Designing an antibody Fv against ribosomal protein bS18

How does an antibody grip a surface that is oily in one place and charged right beside it? This site on bacterial small ribosomal subunit protein bS18 sets aromatic rings between a run of acidic residues and several basic ones. Covering the rings sheds water favorably, but burying a charge is costly unless it finds a partner. All structures and outcomes here are model predictions, and none has been measured.

Target: MAQQRKQQRNNTPKKQEKRYCFFKAYDIEDVDYKDIETLRRFLSSNMKIKPRRKTGLSAKYQRKVAKAIKQARIAGLLGFTAK

Starting Fv: VH: QVQLQQSDAELVKPGASVKISCKASGYRFRRNYIHWAKQKPEQGLEWIGYIQPKTGSPKYNEKFKGKATLTADKSSSTAYMQLNSLTSEDSAVYFCKRNYLGHWGQGTTLTVSS VL: DIQMTQSPASLSVSVGETVTITCRASENLDQGYAWYQQKQGKSPQLLVYAYGEAEDGVPSRFSGSGSGTQYSLKINSLQSEDFGSYYCQHSKKRISTFGGGTRLEIK

This is the structural model for those sequences.
Amino acid sequence: MAQQRKQQRNNTPKKQEKRYCFFKAYDIEDVDYKDIETLRRFLSSNMKIKPRRKTGLSAKYQRKVAKAIKQARIAGLLGFTAK
Amino acid sequence: QVQLQQSDAELVKPGASVKISCKASGYRFRRNYIHWAKQKPEQGLEWIGYIQPKTGSPKYNEKFKGKATLTADKSSSTAYMQLNSLTSEDSAVYFCKRNYLGHWGQGTTLTVSS
Amino acid sequence: DIQMTQSPASLSVSVGETVTITCRASENLDQGYAWYQQKQGKSPQLLVYAYGEAEDGVPSRFSGSGSGTQYSLKINSLQSEDFGSYYCQHSKKRISTFGGGTRLEIK
Repeated sequence: MAQQRKQQRNNTPKKQEKRYCFFKAYDIEDVDYKDIETLRRFLSSNMKIKPRRKTGLSAKYQRKVAKAIKQARIAGLLGFTAK
Repeated sequence: QVQLQQSDAELVKPGASVKISCKASGYRFRRNYIHWAKQKPEQGLEWIGYIQPKTGSPKYNEKFKGKATLTADKSSSTAYMQLNSLTSEDSAVYFCKRNYLGHWGQGTTLTVSS
Repeated sequence: DIQMTQSPASLSVSVGETVTITCRASENLDQGYAWYQQKQGKSPQLLVYAYGEAEDGVPSRFSGSGSGTQYSLKINSLQSEDFGSYYCQHSKKRISTFGGGTRLEIK
């Protein structure tokens, strides 16, 4: 008589984090500092740049986004921080 | 503000060619893709292809190879789609859009009248 | 290339009903999908993209879900302005494909 082991999942992660780079997934090569709507996707509610774990961006695009956000702040298009 | 302004509607004879334009503004044209789509009356959308203005290198849906030619003029920030050897099957509304996930042009209606 | 099958092709429903539109791909999608709404005579408008994220300004009654080869768009408590056509779109390795569309009409 064959008996299968029952397996139960415990400690399943509460929420799936982003697993893809936005720019790669949608074939967007340009990170334009004037495109504030896109840049805000990568800012926290505190107006801090999200870490790569939260953004899912490749190292290349994380650097480009960080640079673009700094340029937008200097240009007066984005704030530096909420606090 | 991102804007894609397409050329006016066209009425053409079978066998002719037409060139539809898509003028971009409000973003850096050179590095962004322009995609094209076809929509026949009472039918869905079909992806035609894209061009990246920086490289001038187009990519086509296999169905449209030989029918469509995609080009871009960086100096005028305008993408073009030429359609050759027109038949009534080419009568449709044609859209351009910025990148895969982006803004759409208003559409250009092409009528091929026999 | 990737085949996309969208269902249903059309629906006749009343205001207040809940509808679900499904898109199935021939390959496992790599999260490059999008859902569009198109009103008659207008260009398509983005509703939902990866992980079911809604575009800014899209009403909360629109939600996306799905994984693997299947994605769904759900419209809760349908409003009169929601009638029109809906399309899914997938892009993988820079090749884009649209679903066949769903025409949503007033019963």

Numbering runs sequentially along each chain, following no antibody scheme. Binder residues carry VH or VL, and all others belong to the target. Each design is compared with its parent, the best design so far.

1. VH Y100W + VL A50S + VL S91Y. VH Y100 rests on Y26, VL A50 lies against Y20 and Y26, and VL S91 grazes D27. How should this design rank against the parent in predicted binding? Result: Below it, and the parent stays. No reliable pose emerges, so the cause is uncertain. Larger rings and a new hydroxyl may fit poorly around Y26.

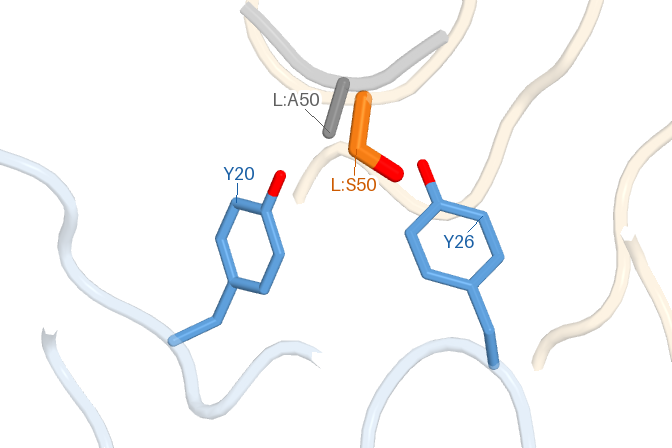
VL A50S near Y20 and Y26, overlaid on the parent's pose, with the old side chain gray, the new one orange and target residues blue. These views use one predicted model apiece and draw its polar contacts as dashes; only those that persist from model to model count as bonds in the text.

2. VH Y27D + VL R94E. VH Y27 brushes D32, while VL R94, in CDR-L3, forms salt bridges with D27 and E29. What is the predicted binding verdict? Result: Unfavorable, and neither mutation is kept. The pose is unresolved, but both mutations put carboxylates near target carboxylates, making repulsion a plausible cause.

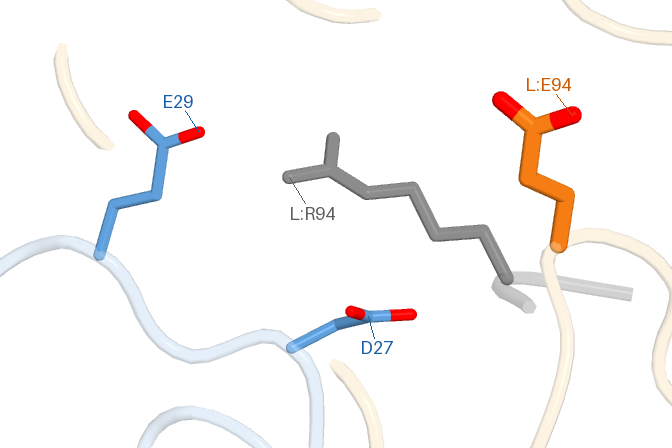
VL R94E near D27 and E29, overlaid on the parent's pose.

3. VL Y51V + VL R94H. VL Y51, in CDR-L2, leans on Y20, and VL R94 pairs with D27 and E29. Are these mutations expected to enhance or reduce affinity? Result: Neither, so the parent stays. The pose shifts, the valine only skims Y20, and the histidine hydrogen-bonds to D27. Those bonds may help offset the lost salt bridges.

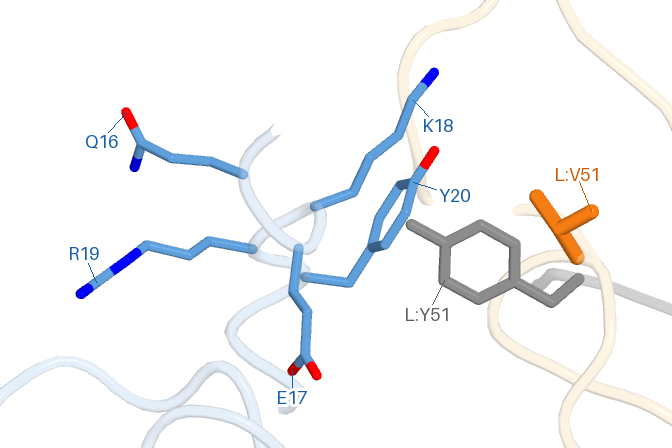
VL Y51V beside the target stretch from Q16 to Y20.

4. VH L101P + VL G52L. VH L101, in CDR-H3, covers F22 and Y26, while VL G52 has no lasting contact. Is predicted binding improved? Result: It appears so, and this becomes the parent. The proline keeps both aromatic contacts and the leucine reaches E17. In the shifted pose, VH Y100 moves from Y26 to F22 and I28. Proline may stiffen the loop, though either mutation could explain the gain.

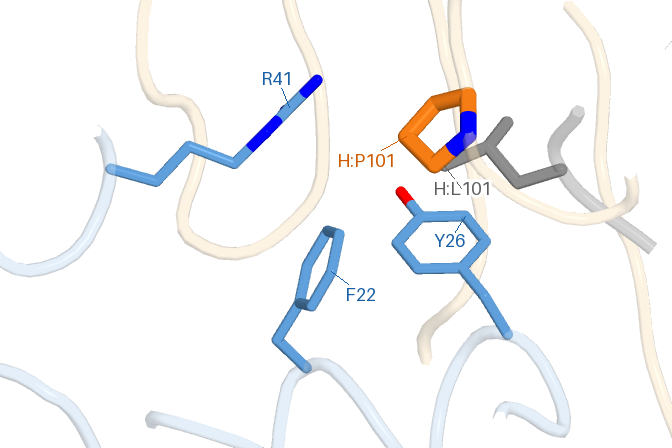
VH L101P with F22, Y26 and R41.

5. VL E53Q + VL R94H. VL E53 is in faint contact with R19, and VL R94 now concentrates on D27, including a salt bridge. Would this count as affinity maturation in the model? Result: No, predicted affinity stays flat and the parent stands. The glutamine has no stable partner, while the histidine keeps the packing and backbone hydrogen bond at D27. That salt bridge seems dispensable here, although a new one between VH R31 and D30 may compensate.

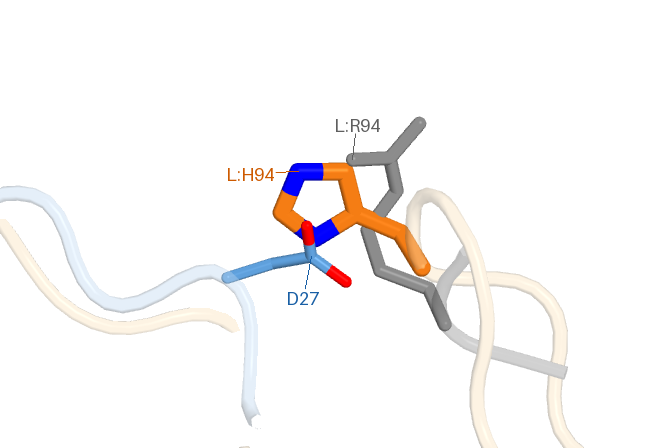
VL R94H beside D27.

6. VH R28T + VL G32L + VL Y51G + VL R94Y. VH R28 forms salt bridges with D30 and D32, and VL G32 grazes A25 and Y26. VL Y51 lies along R19 and Y20, bonding to nearby target backbone, and VL R94 holds D27. Where does predicted binding rank? Result: Below the parent, which is retained. The pose shifts, with threonine hydrogen-bonding to D32, leucine meeting A25 and tyrosine engaging D27. The glycine loses all of VL Y51's contacts, a possible cause that cannot be separated from the lost salt bridges.

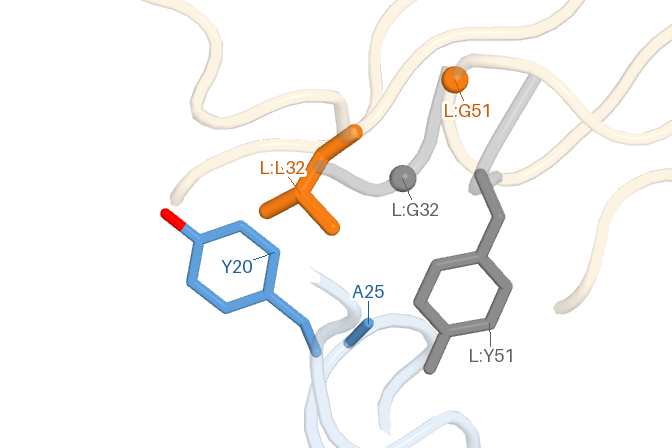
VL Y51G and VL G32L with Y20 and A25, the parent overlaid on the new pose.

7. VH N99Q + VH Y100A. VH N99 hydrogen-bonds to the backbone of Y26 and D27. VH Y100 contacts F22, I28 and T38 and bonds to the D30 backbone. What is the verdict on predicted binding? Result: Favorable, and both mutations carry forward. The glutamine preserves the backbone bonds, the alanine only brushes F22 and I28, and VL R94 moves its salt bridge from D27 to E29. The contacts do not readily explain the gain, though removing bulk may let CDR-H3 settle.

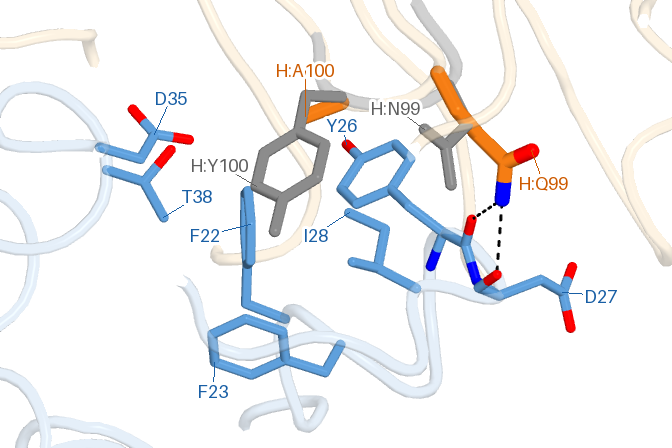
VH Y100A and VH N99Q with target residues including F22, Y26, D27 and I28.

8. VH G26K + VH R31H + VL G32S + VL Y33R. VH G26 skims K34 and D35, VH R31 rests on D30, VL G32 grazes A25 and Y26, and the VL Y33 backbone bonds to Y26. Should we expect enhanced or reduced affinity? Result: Greatly reduced, so the parent stays. The histidine has little hold on D30, the serine bonds to the A25 backbone, and the rest changes modestly. The contacts hardly explain so large a drop, but the new lysine and arginine add charges that form no salt bridge with the target.

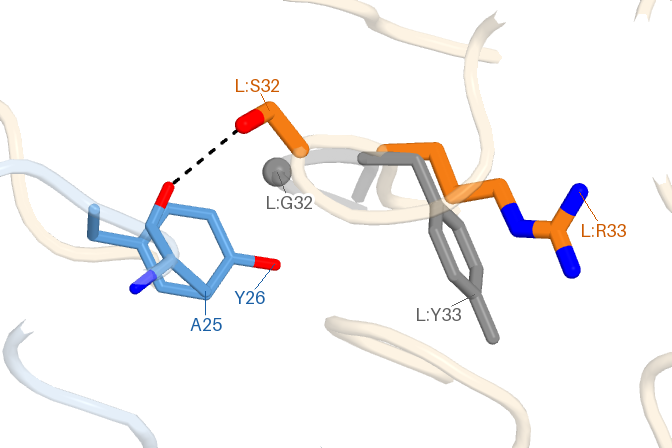
VL G32S and VL Y33R beside A25 and Y26.

9. VL Q31F + VL Y51F + VL R94Y. VL Q31 touches Y20 and A25, VL Y51 contacts Y20 and bonds to the T55 backbone, and VL R94 engages D27 and E29. Does the binder improve in the model? Result: It appears not. Predicted binding worsens, and the parent stays. VL F31 keeps Y20, VL F51 loses contact, and VL Y94 offers E29 only a neutral hydrogen bond. The missing hydroxyl at VL 51 may matter in this pose, although valine was tolerated in design 3.

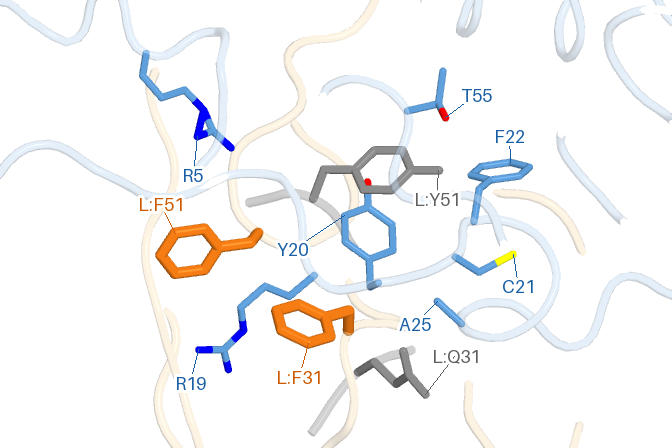
VL Y51F and VL Q31F with target residues including Y20, A25 and T55.

10. VH R98V + VL D30Y + VL K93Q + VL R94K. VH R98 forms a salt bridge with D35, and VL D30 contacts Y20. VL K93 and VL R94 bond to D27, the latter also pairing with E29. Is this predicted to mature affinity? Result: No, it erodes it, and nothing is kept. The valine makes no stable contact and the tyrosine leaves Y20. Glutamine and lysine keep their backbone bonds to D27, but the D35 and E29 salt bridges vanish, which probably contributes.

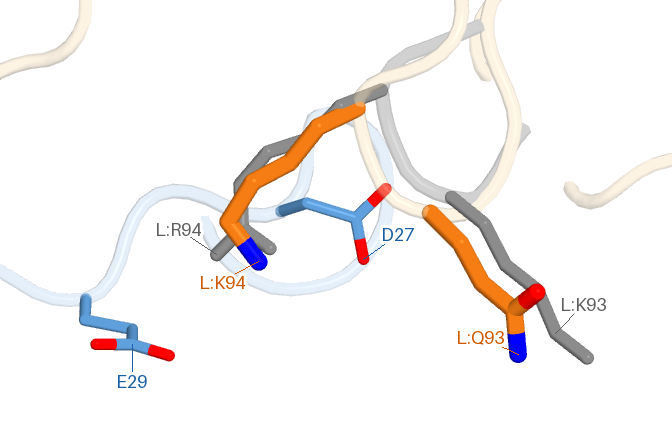
VL R94K and VL K93Q with D27 and E29.

11. VH R28M + VH P101Y + VL Y51H + VL R94D. VH R28 pairs with D30 and D32, VH P101 covers F22 and Y26, VL Y51 touches Y20 and T55, and VL R94 holds D27 and E29. How does predicted binding compare with the parent's? Result: Far below, so the parent remains. No pose can be trusted. An acid at VL 94 is again suspect, but each mutation disturbs an existing contact.

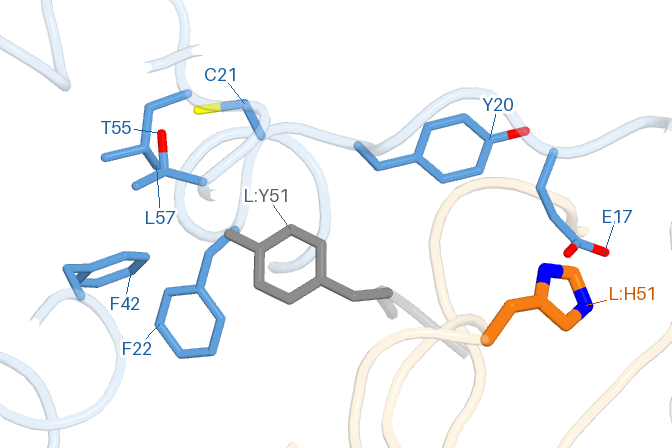
VL Y51H near Y20, F22 and T55, overlaid on the parent's pose.

12. VH R28T + VH H103S + VL G32Y. VH R28 still pairs with D30 and D32, VH H103 hydrogen-bonds to E37, and VL G32 scarcely reaches A25 and Y26. What is the computed verdict? Result: Favorable, with stronger predicted binding, and this is the new parent. In a shifted pose, threonine bonds to D32 and serine to E37, each through both side chain and backbone, while tyrosine covers A25 and Y26. Short hydroxyl side chains may let the backbone approach these acids. VH R28T also appeared in design 6, so its own effect is unclear.

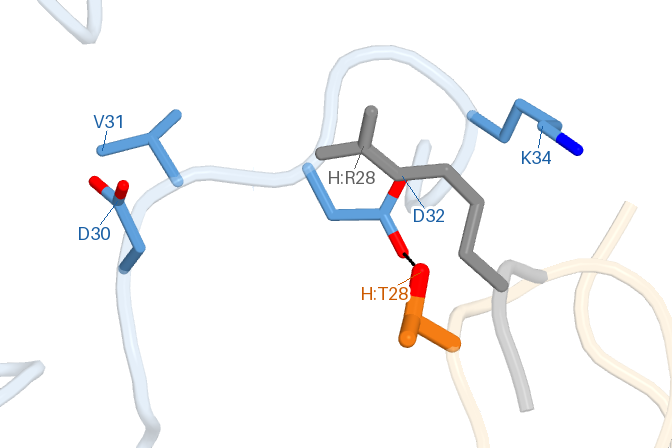
VH R28T with D30, V31, D32 and K34.

13. VH R30I + VH K54R + VH R98G + VH P101A. VH R30 brushes E29, VH K54 pairs with E29, and VH R98 bridges D35 and E37. VH P101 rests on Y26, its backbone bonding to R41. Is affinity expected to rise or fall? Result: To fall sharply, and the parent is kept. The model finds no dependable pose. Losing VH R98's charge may hurt, consistent with design 10, and glycine and alanine together may loosen CDR-H3.

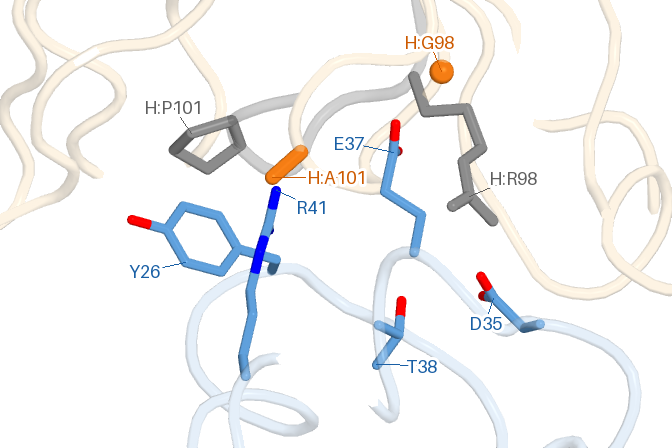
VH R98G and VH P101A near Y26, D35, E37 and R41, overlaid on the parent's pose.

14. VH R31Y + VL D30K + VL Y32L + VL S91V. VH R31 lies against E29 and bonds to the backbone of E29 and V31. VL D30 touches Y20, VL Y32 covers A25 and Y26, and VL S91 skims Y26. Is the binder predicted to improve? Result: It appears so, and all these mutations carry forward. The tyrosine spreads across E29, D30 and D32, lysine and leucine contact Y20, the leucine also keeps A25, and valine still only skims Y26. VL E53 gains a salt bridge with R19. Broader packing may explain the improvement, but no mutation is isolated.

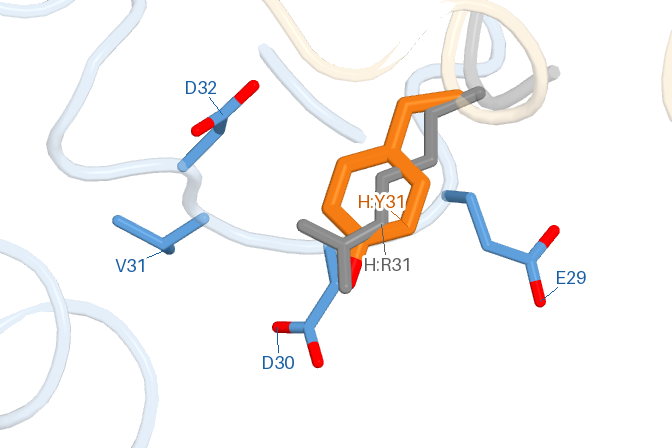
VH R31Y beside E29, D30, V31 and D32.

15. VH Y27E + VH Y31K. VH Y27 rests on D35, and VH Y31 spans E29, D30 and D32. Would the model call this affinity-maturing? Result: No, predicted affinity erodes, and the parent stays. The lysine gains a salt bridge with D30 but loses D32. The glutamate leaves D35, bonding to D32 through its backbone. The new ion pair apparently cannot repay the lost ring contacts and an extra acid near the target's acids.

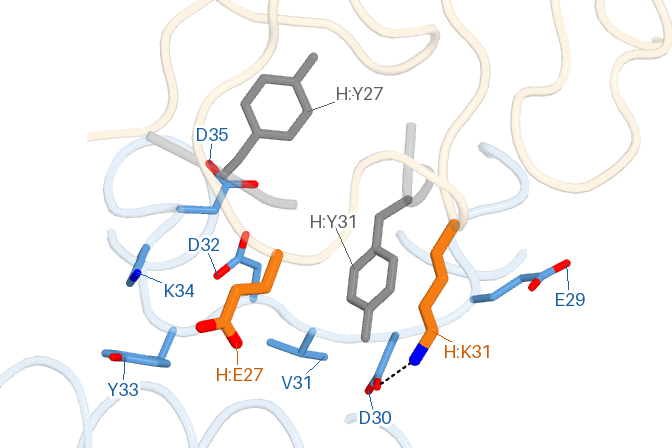
VH Y31K and VH Y27E along the target stretch from E29 to D35.

Design 14 is the best overall, with a confidently modelled interface and far better predicted binding than the start. It carries VH R28T + R31Y + N99Q + Y100A + L101P + H103S on one chain and VL D30K + G32L + G52L + S91V on the other.

Final Fv: VH: QVQLQQSDAELVKPGASVKISCKASGYTFRYNYIHWAKQKPEQGLEWIGYIQPKTGSPKYNEKFKGKATLTADKSSSTAYMQLNSLTSEDSAVYFCKRQAPGSWGQGTTLTVSS VL: DIQMTQSPASLSVSVGETVTITCRASENLKQLYAWYQQKQGKSPQLLVYAYLEAEDGVPSRFSGSGSGTQYSLKINSLQSEDFGSYYCQHVKKRISTFGGGTRLEIK

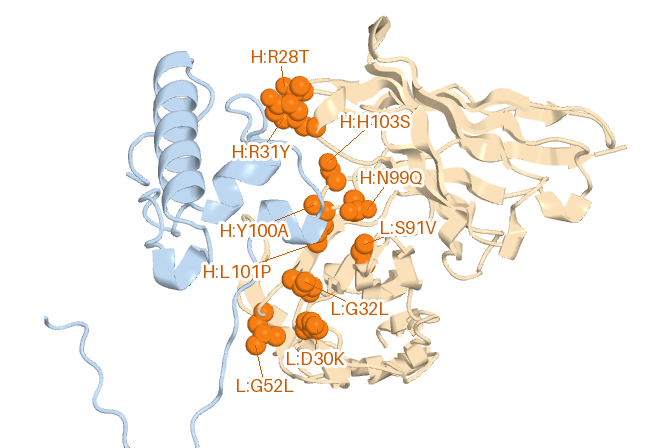
The final complex, with the target pale blue, the binder pale orange and side chains that differ from the start as orange spheres.

What, then, does this target want? Because the mutations came in groups, each preference is an inference. Over F22 and Y26, the predictions favor a compact CDR-H3, with VH A100 and VH P101 beside the hydrogen-bonding VH Q99. Around Y20 and A25, they favor nonpolar cover from VL L32, and VL Y51 with its hydroxyl.

Along the acidic stretch, they favor a mixture. VH R98 supplies positive charge to D35 and E37, VH K54 to E29, and VL R94 to D27, where histidine is also tolerated. The short hydroxyl side chains of VH T28 and VH S103 bond to D32 and E37, while the rings of VH Y27 and VH Y31 lie across the acids. The binder's acidic VL E53 and VL E55 pair with the basic R19, K50 and R41.

The predictions argue against acids at VH 27 or VL 94, removing VH R98, enlarging VH 100 or VH 101, and assuming that any added positive charge will help.